Student: The binder covers a patch of helices and loops where methionines and prolines lie among charged side chains. The target is the diacetylchitobiose-specific IIB component of a phosphotransferase system from Eubacteriales.

Target sequence: MKIMFVCAGGMSTTMTAKKLEEVSKKNGVEMTVNAFGTSGYLRQLETEHYDVLLVAPQIRHRFDVIKDSCAKFEGLIVEKIPPNMYAPMEPMVKKLFDYIMEKVK

Starting nanobody: QVQLQESGGGLVQAGGSLRLSCAASERSFIVNAYGWYRQAPGKEREFVATIFLDGNTFDADSVKGRFTISRDNAKNTVYLQMNSLKPEDTAVYYCAAAVLRKDLYDDYWGQGTQVTVSS

Folding the sequences together gives this model.
Amino acid sequence: MKIMFVCAGGMSTTMTAKKLEEVSKKNGVEMTVNAFGTSGYLRQLETEHYDVLLVAPQIRHRFDVIKDSCAKFEGLIVEKIPPNMYAPMEPMVKKLFDYIMEKVK
Amino acid sequence: QVQLQESGGGLVQAGGSLRLSCAASERSFIVNAYGWYRQAPGKEREFVATIFLDGNTFDADSVKGRFTISRDNAKNTVYLQMNSLKPEDTAVYYCAAAVLRKDLYDDYWGQGTQVTVSS
């Protein structure tokens, strides 16, 4: 399963992305989680397949624009990360994992 | 093992301010992110704020505009400035730290400090 984080700065979300890969593996799911800025993510969607795109809470005001830009990518699930799940600590990342798994069902 | 020690809790009147501090005891690790969490009696632990090593911050909607998280990397310390306090902010406040070990992030938690906001 391939997950894209879209964020305001790549470094700030890299830690959460890495922890999500660890938590997903502990729960029997192989996730690859890559983070991109708002200026680069569309190019990546055009060159690689992604299952889920998650918009970081810091840029949630751009969610509608991002979702509209992604409409042409059939099968791509586009969601906002709930604010209470956006932290690199394992209990919060476990909630984020469960949220993702609910959305892809 | 990293130990986290919170301080600065106490009793304050509604509308008042408190500043929480949390010092990490172990200096051999870089703390990649600090967080503040809170737990009121009978409720689940609630996210309050996170600050990353690059200085980016994120706050829960319930405290946005009132609480400010900051960090001093030289002191391995994180702060929570709490302004315009309300009775519903009454809780035990926990400090947390995410530390990179090889390719894994480990979580460390403090024992908590009580904040009580009287009407």

Tutor: The structures and binding outcomes we discuss are computed, not measured. Numbering runs sequentially along each chain, without an antibody scheme. Each design mutates the binder and is compared with the parent sequence, the best one so far.

Student: Binder Asp103 and Asp106, in CDR3, only graze the target, the first at Lys18 and Glu22, the second at Lys19. Can the D103I, D106W design out-bind the parent sequence?

Tutor: No, it is predicted to fall far short, with no reliable placement on the target. Hydrophobic side chains may suit this charged stretch poorly, but neither mutation can be blamed alone.

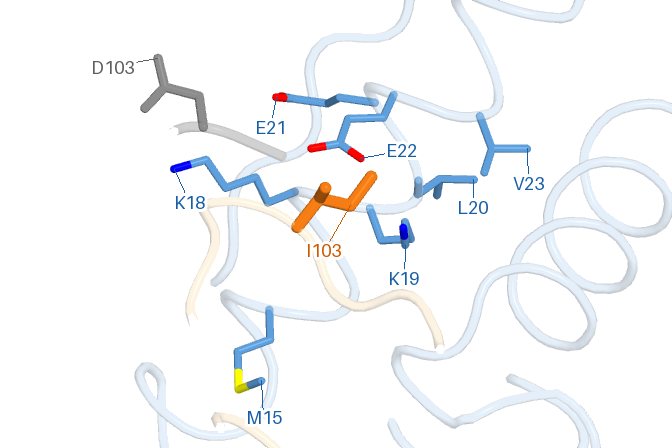
D103I overlaid on the parent pose near target Lys18 and Glu22, with the old side chain gray, the new one orange and target residues blue. The close-ups each come from a single predicted structure, whose polar contacts are dashed; some don't hold up in repeat predictions, and the text doesn't count them.

Student: Asn32 in CDR1 rests on target Met15, and Asp54 in CDR2 on target Met11. Do N32M and D54K together make the association less stable?

Tutor: Yes, the modelled association becomes less stable, and the binding position is uncertain. The longer side chains may fit badly against these methionines.

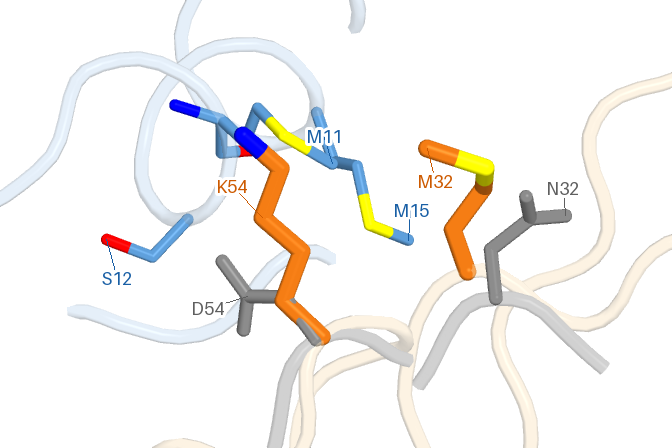
N32M and D54K overlaid on the parent pose beside target Met11, Ser12 and Met15.

Student: Binder Tyr34 brushes target Met89. Asp107 in CDR3 forms a salt bridge with target Lys19, lies against Met89 and Glu90, and hydrogen-bonds to the Glu90 backbone. Tell me what Y34I with D107L does to affinity.

Tutor: It lowers predicted affinity sharply, leaving no dependable pose. Leucine can make neither of the aspartate's polar contacts, a plausible cause, though Y34I may contribute.

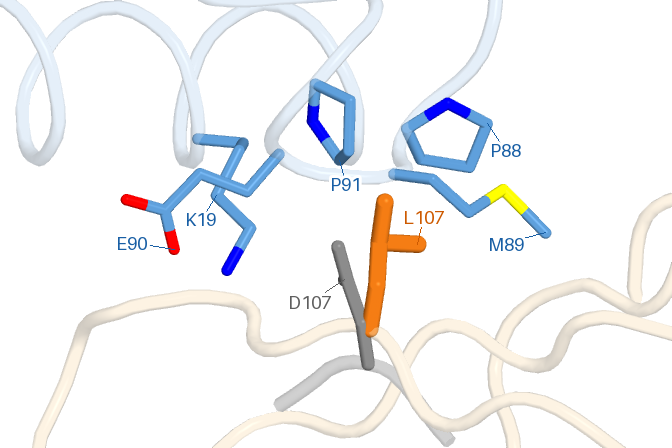
D107L overlaid on the parent pose near target Lys19, Met89 and Glu90.

Student: Ala96 in CDR3 touches target Met89. Would A96Y leave the nanobody binding any differently?

Tutor: Yes, more weakly in the prediction, and its placement is unclear. There is probably too little room for a ring here.

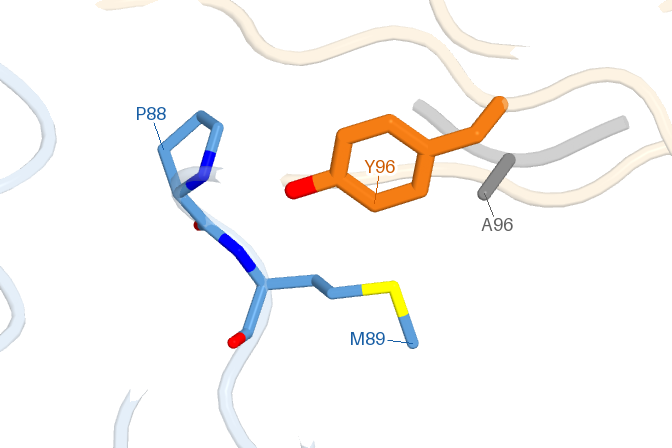
A96Y beside target Pro88 and Met89.

Student: In CDR1, Asn32 leans on target Met15 and Tyr34 skims target Met89. Is binding worse or better with N32P and Y34F?

Tutor: Better, as modelled, so both join the parent sequence. Pro32 still meets target Met15, Phe34 has no lasting contact, and binder Tyr37 now reaches target Met89. Proline may steady the loop, but the credit belongs to the pair.

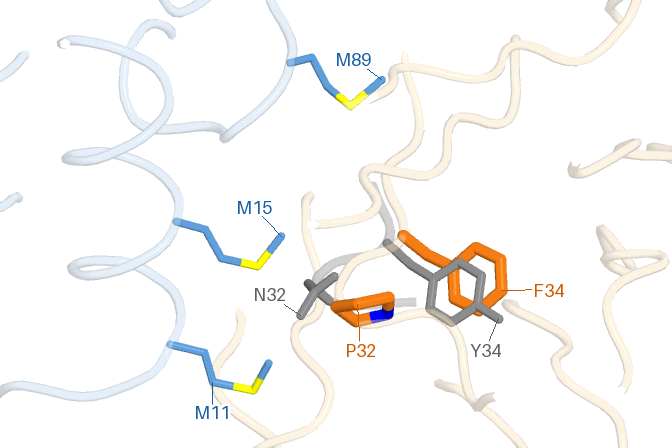
N32P and Y34F with target Met11, Met15 and Met89.

Student: Phe58 in CDR2 sits against target Ser12, Gln58 and Tyr86. How would F58N change the interaction?

Tutor: It would be expected to weaken it greatly, and no clear pose emerges. A small amide probably cannot replace the ring's broad contact surface.

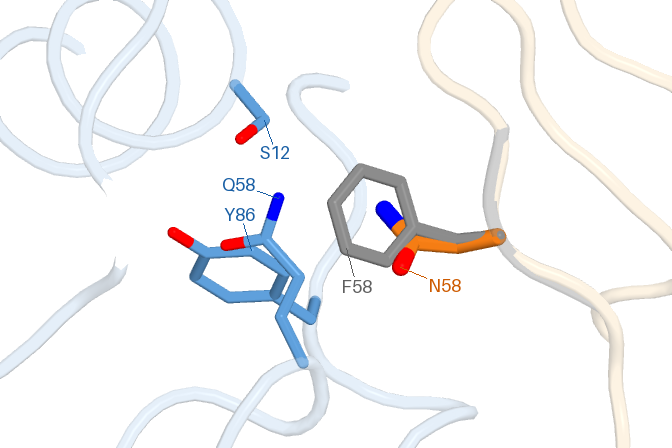
F58N overlaid on the parent pose near target Ser12, Gln58 and Tyr86.

Student: Binder Asp107 holds target Lys19, Met89 and the Glu90 backbone, but also sits near Glu90's negative charge. Can D107Y out-bind the parent sequence?

Tutor: No, its computed binding falls far short, without a trustworthy pose. Losing the salt bridge probably outweighs any relief from repulsion.

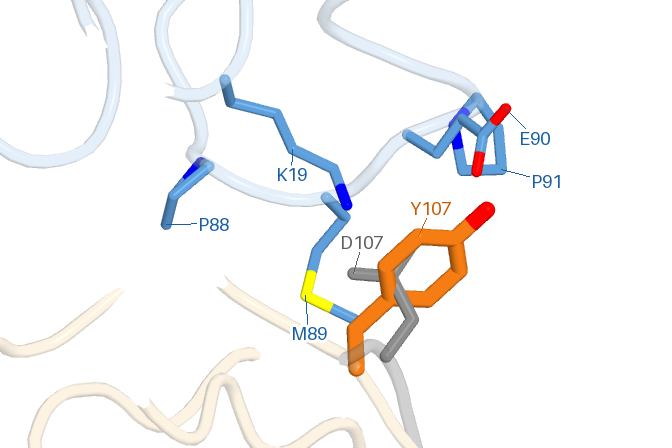
D107Y overlaid on the parent pose near target Lys19, Met89 and Glu90.

Student: Does D107W, replacing that same aspartate between target Lys19 and Glu90, make the association less stable?

Tutor: Yes, far less stable in the prediction, again with no settled position. All three replacements are larger and uncharged, suggesting that this site needs a compact carboxylate.

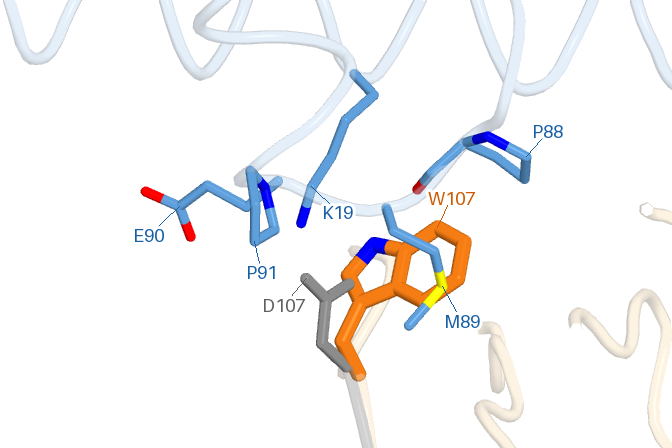
D107W overlaid on the parent pose near target Lys19, Met89 and Glu90.

Student: Binder Asp106 currently has no persistent target contact. Tell me what D106K does to affinity.

Tutor: It raises predicted affinity and is carried forward. Lys106 only grazes target Lys19, itself positive, so the contacts do not explain the gain.

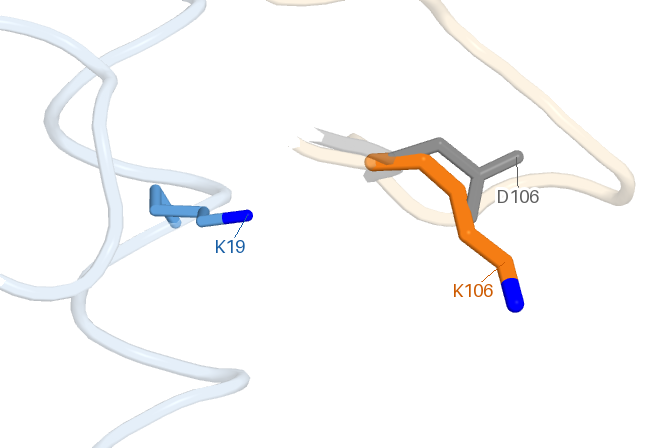
D106K beside target Lys19.

Student: Phe52 in CDR2 nestles among target Met11, Ser12, Met15 and Pro88, while Leu104 in CDR3 touches target Glu22. Would F52L with L104V bind any differently?

Tutor: Yes, much more weakly, as modelled. Val104 retains its contact, but Leu52 loses both methionines. Salt bridges from binder Glu44 to target Lys95 and binder Asp61 to target Arg60 also disappear. The missing ring seems the likelier cause, though it is not isolated.

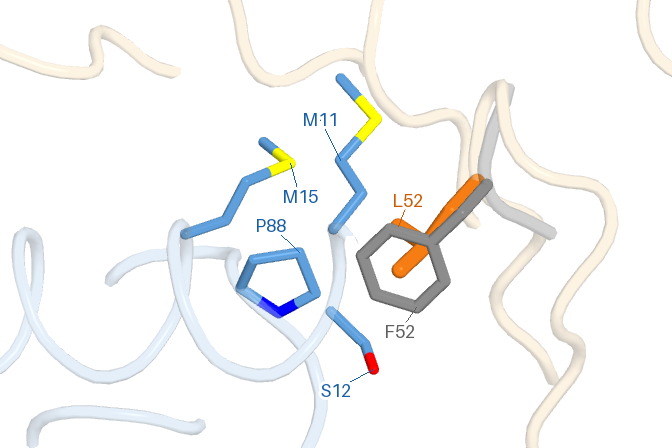
F52L with target Met11, Ser12, Met15 and Pro88.

Student: Binder Asp54 lies against target Met11 and hydrogen-bonds to its backbone. Is binding worse or better with D54N?

Tutor: Far worse, by prediction. Asn54 hardly reaches Met11, the same two salt bridges vanish, and binder Trp109 leaves target Met89. Since the size is similar, the charged carboxylate is probably the better partner for that backbone.

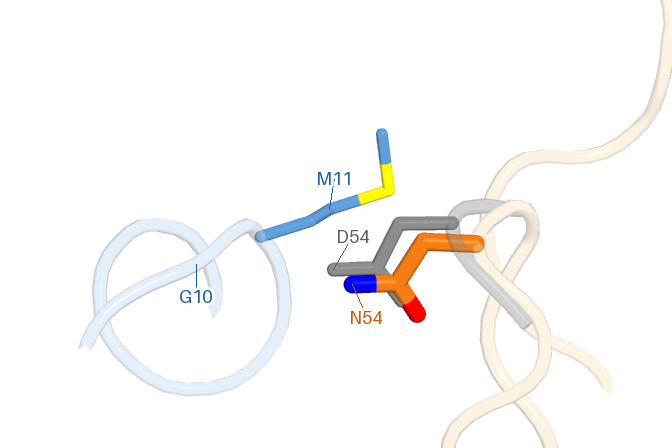
D54N beside target Gly10 and Met11.

Student: Tyr105 in CDR3 contacts target Met15 and Lys18, with backbone hydrogen bonds to Lys19 and Glu22. How would Y105F change the interaction, together with F52R at the ring among target Met11, Ser12, Met15 and Pro88?

Tutor: It would weaken the modelled interaction greatly, leaving the pose unresolved. Placing arginine's charge in a mostly nonpolar site is probably costly, but Y105F's share is unknown.

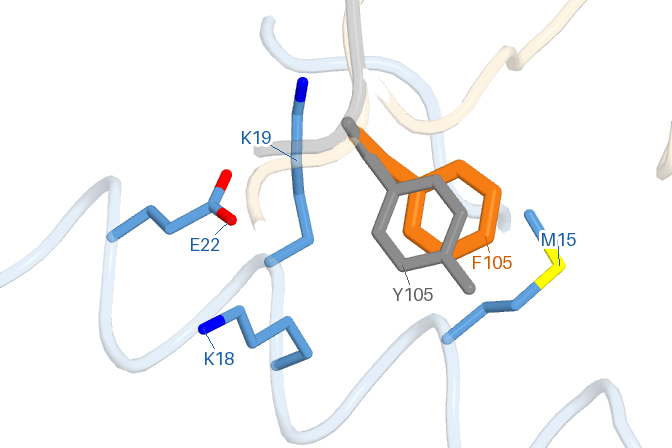
Y105F overlaid on the parent pose near target Met15, Lys18, Lys19 and Glu22.

Student: So the parent sequence still has Tyr105 against target Met15 and Lys18. Can the Y105L design out-bind it?

Tutor: Yes, it is predicted to, and it becomes the parent sequence. Leu105 keeps those contacts and both backbone hydrogen bonds, and adds packing against target Lys19. Target Lys18 also gains a contact with binder Leu100 and a salt bridge with binder Asp103. Leucine may fit the methionine and the lysines' hydrocarbon stems more snugly, letting the loop settle.

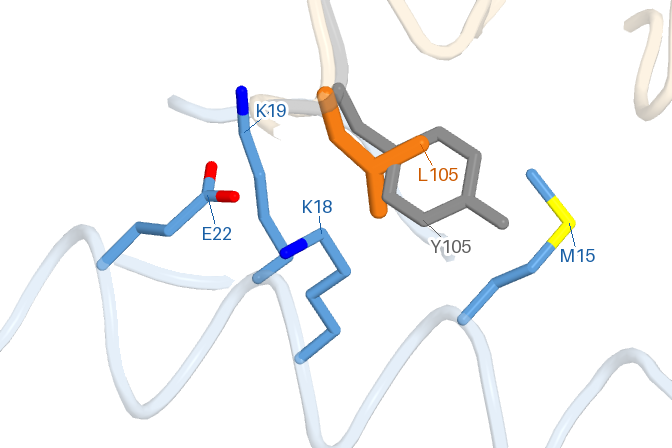
Y105L with target Met15, Lys18, Lys19 and Glu22.

Student: With binder Leu105 now against target Met15, Lys18 and Lys19, does L105H make the association less stable?

Tutor: Yes, the computed association is far less stable. His105 touches and hydrogen-bonds to target Glu22 but loses those three partners. Binder Asp103 also loses its backbone hydrogen bond to target Lys18. A polar contact apparently cannot repay the lost nonpolar packing.

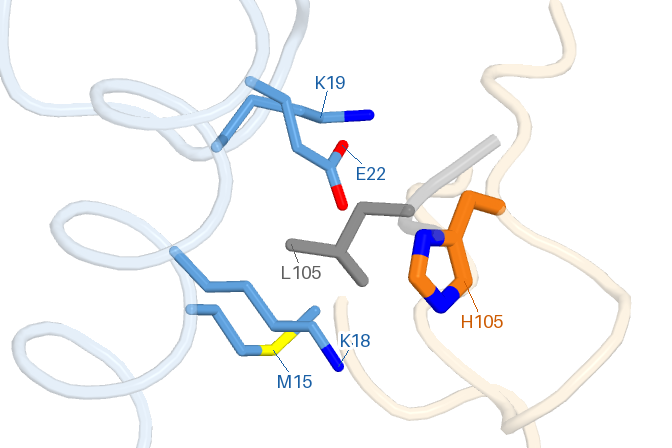
L105H with target Met15, Lys18, Lys19 and Glu22.

Student: That leucine touches two target lysines as well as Met15. Tell me what L105D does to affinity.

Tutor: It lowers expected affinity steeply. Asp105 makes no stable contact, and binder Asp103 loses both its hydrogen bond and its salt bridge to target Lys18. The lysines seem to offer this position their carbon chains rather than their charged tips.

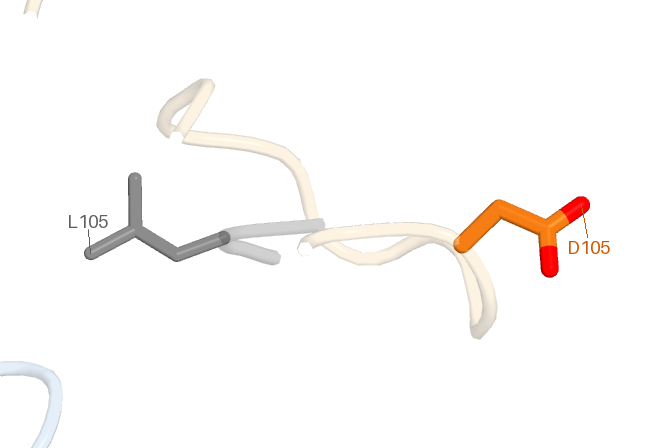
L105D, with the parent binder overlaid on the new pose and no target residue close enough to draw.

Student: Binder Pro32 meets target Met15, and binder Phe58 meets target Ser12, Gln58 and Tyr86. Would P32N with F58M bind any differently?

Tutor: Yes, far more weakly in the prediction. Asn32 still touches Met15, while Met58 keeps target Gln58 but trades Ser12 and Tyr86 for Pro57 and Pro83. Losing the ring may matter, as with F58N, though losing proline could also contribute.

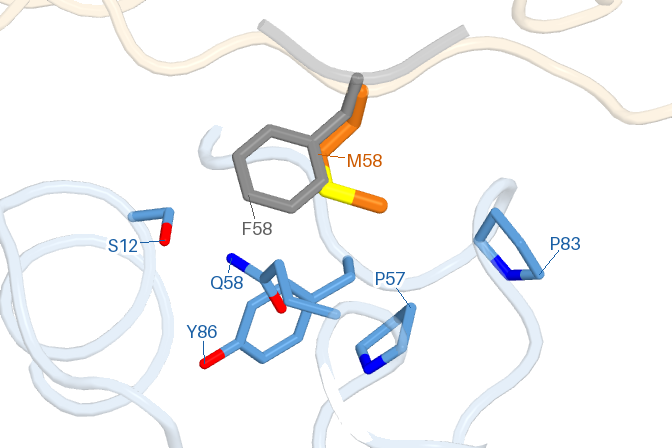
F58M with target Ser12, Pro57, Gln58, Pro83 and Tyr86.

Student: Which design comes out best overall?

Tutor: The one carrying N32P, Y34F, Y105L and D106K. It is predicted to bind far better than the start, with a confidently modelled interface.

Final sequence: QVQLQESGGGLVQAGGSLRLSCAASERSFIVPAFGWYRQAPGKEREFVATIFLDGNTFDADSVKGRFTISRDNAKNTVYLQMNSLKPEDTAVYYCAAAVLRKDLLKDYWGQGTQVTVSS

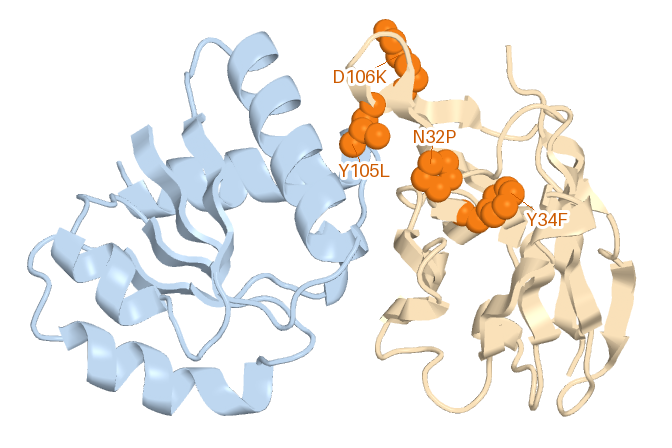
The whole final complex, with the target pale blue, the binder pale orange and side chains that differ from the start as orange spheres.

Student: What does this target want from a binder?

Tutor: The predictions favor nonpolar packing secured by well-placed carboxylates. Binder Phe52 covers target Met11, Met15 and Pro88, binder Phe58 meets target Ser12, Gln58 and Tyr86, and binder Leu105 fits against target Met15, Lys18 and Lys19. Binder Asp54 holds the target's Met11 backbone, and binder Asp107 links target Lys19 with the Glu90 backbone.

They also favor keeping binder Ala96 small, the Pro32 and Phe34 pair, and Lys106, whose benefit is unexplained. They argue against removing the rings at 52 and 58, neutralizing 54 or 107, or putting histidine or aspartate at 105, however inviting the nearby charges look.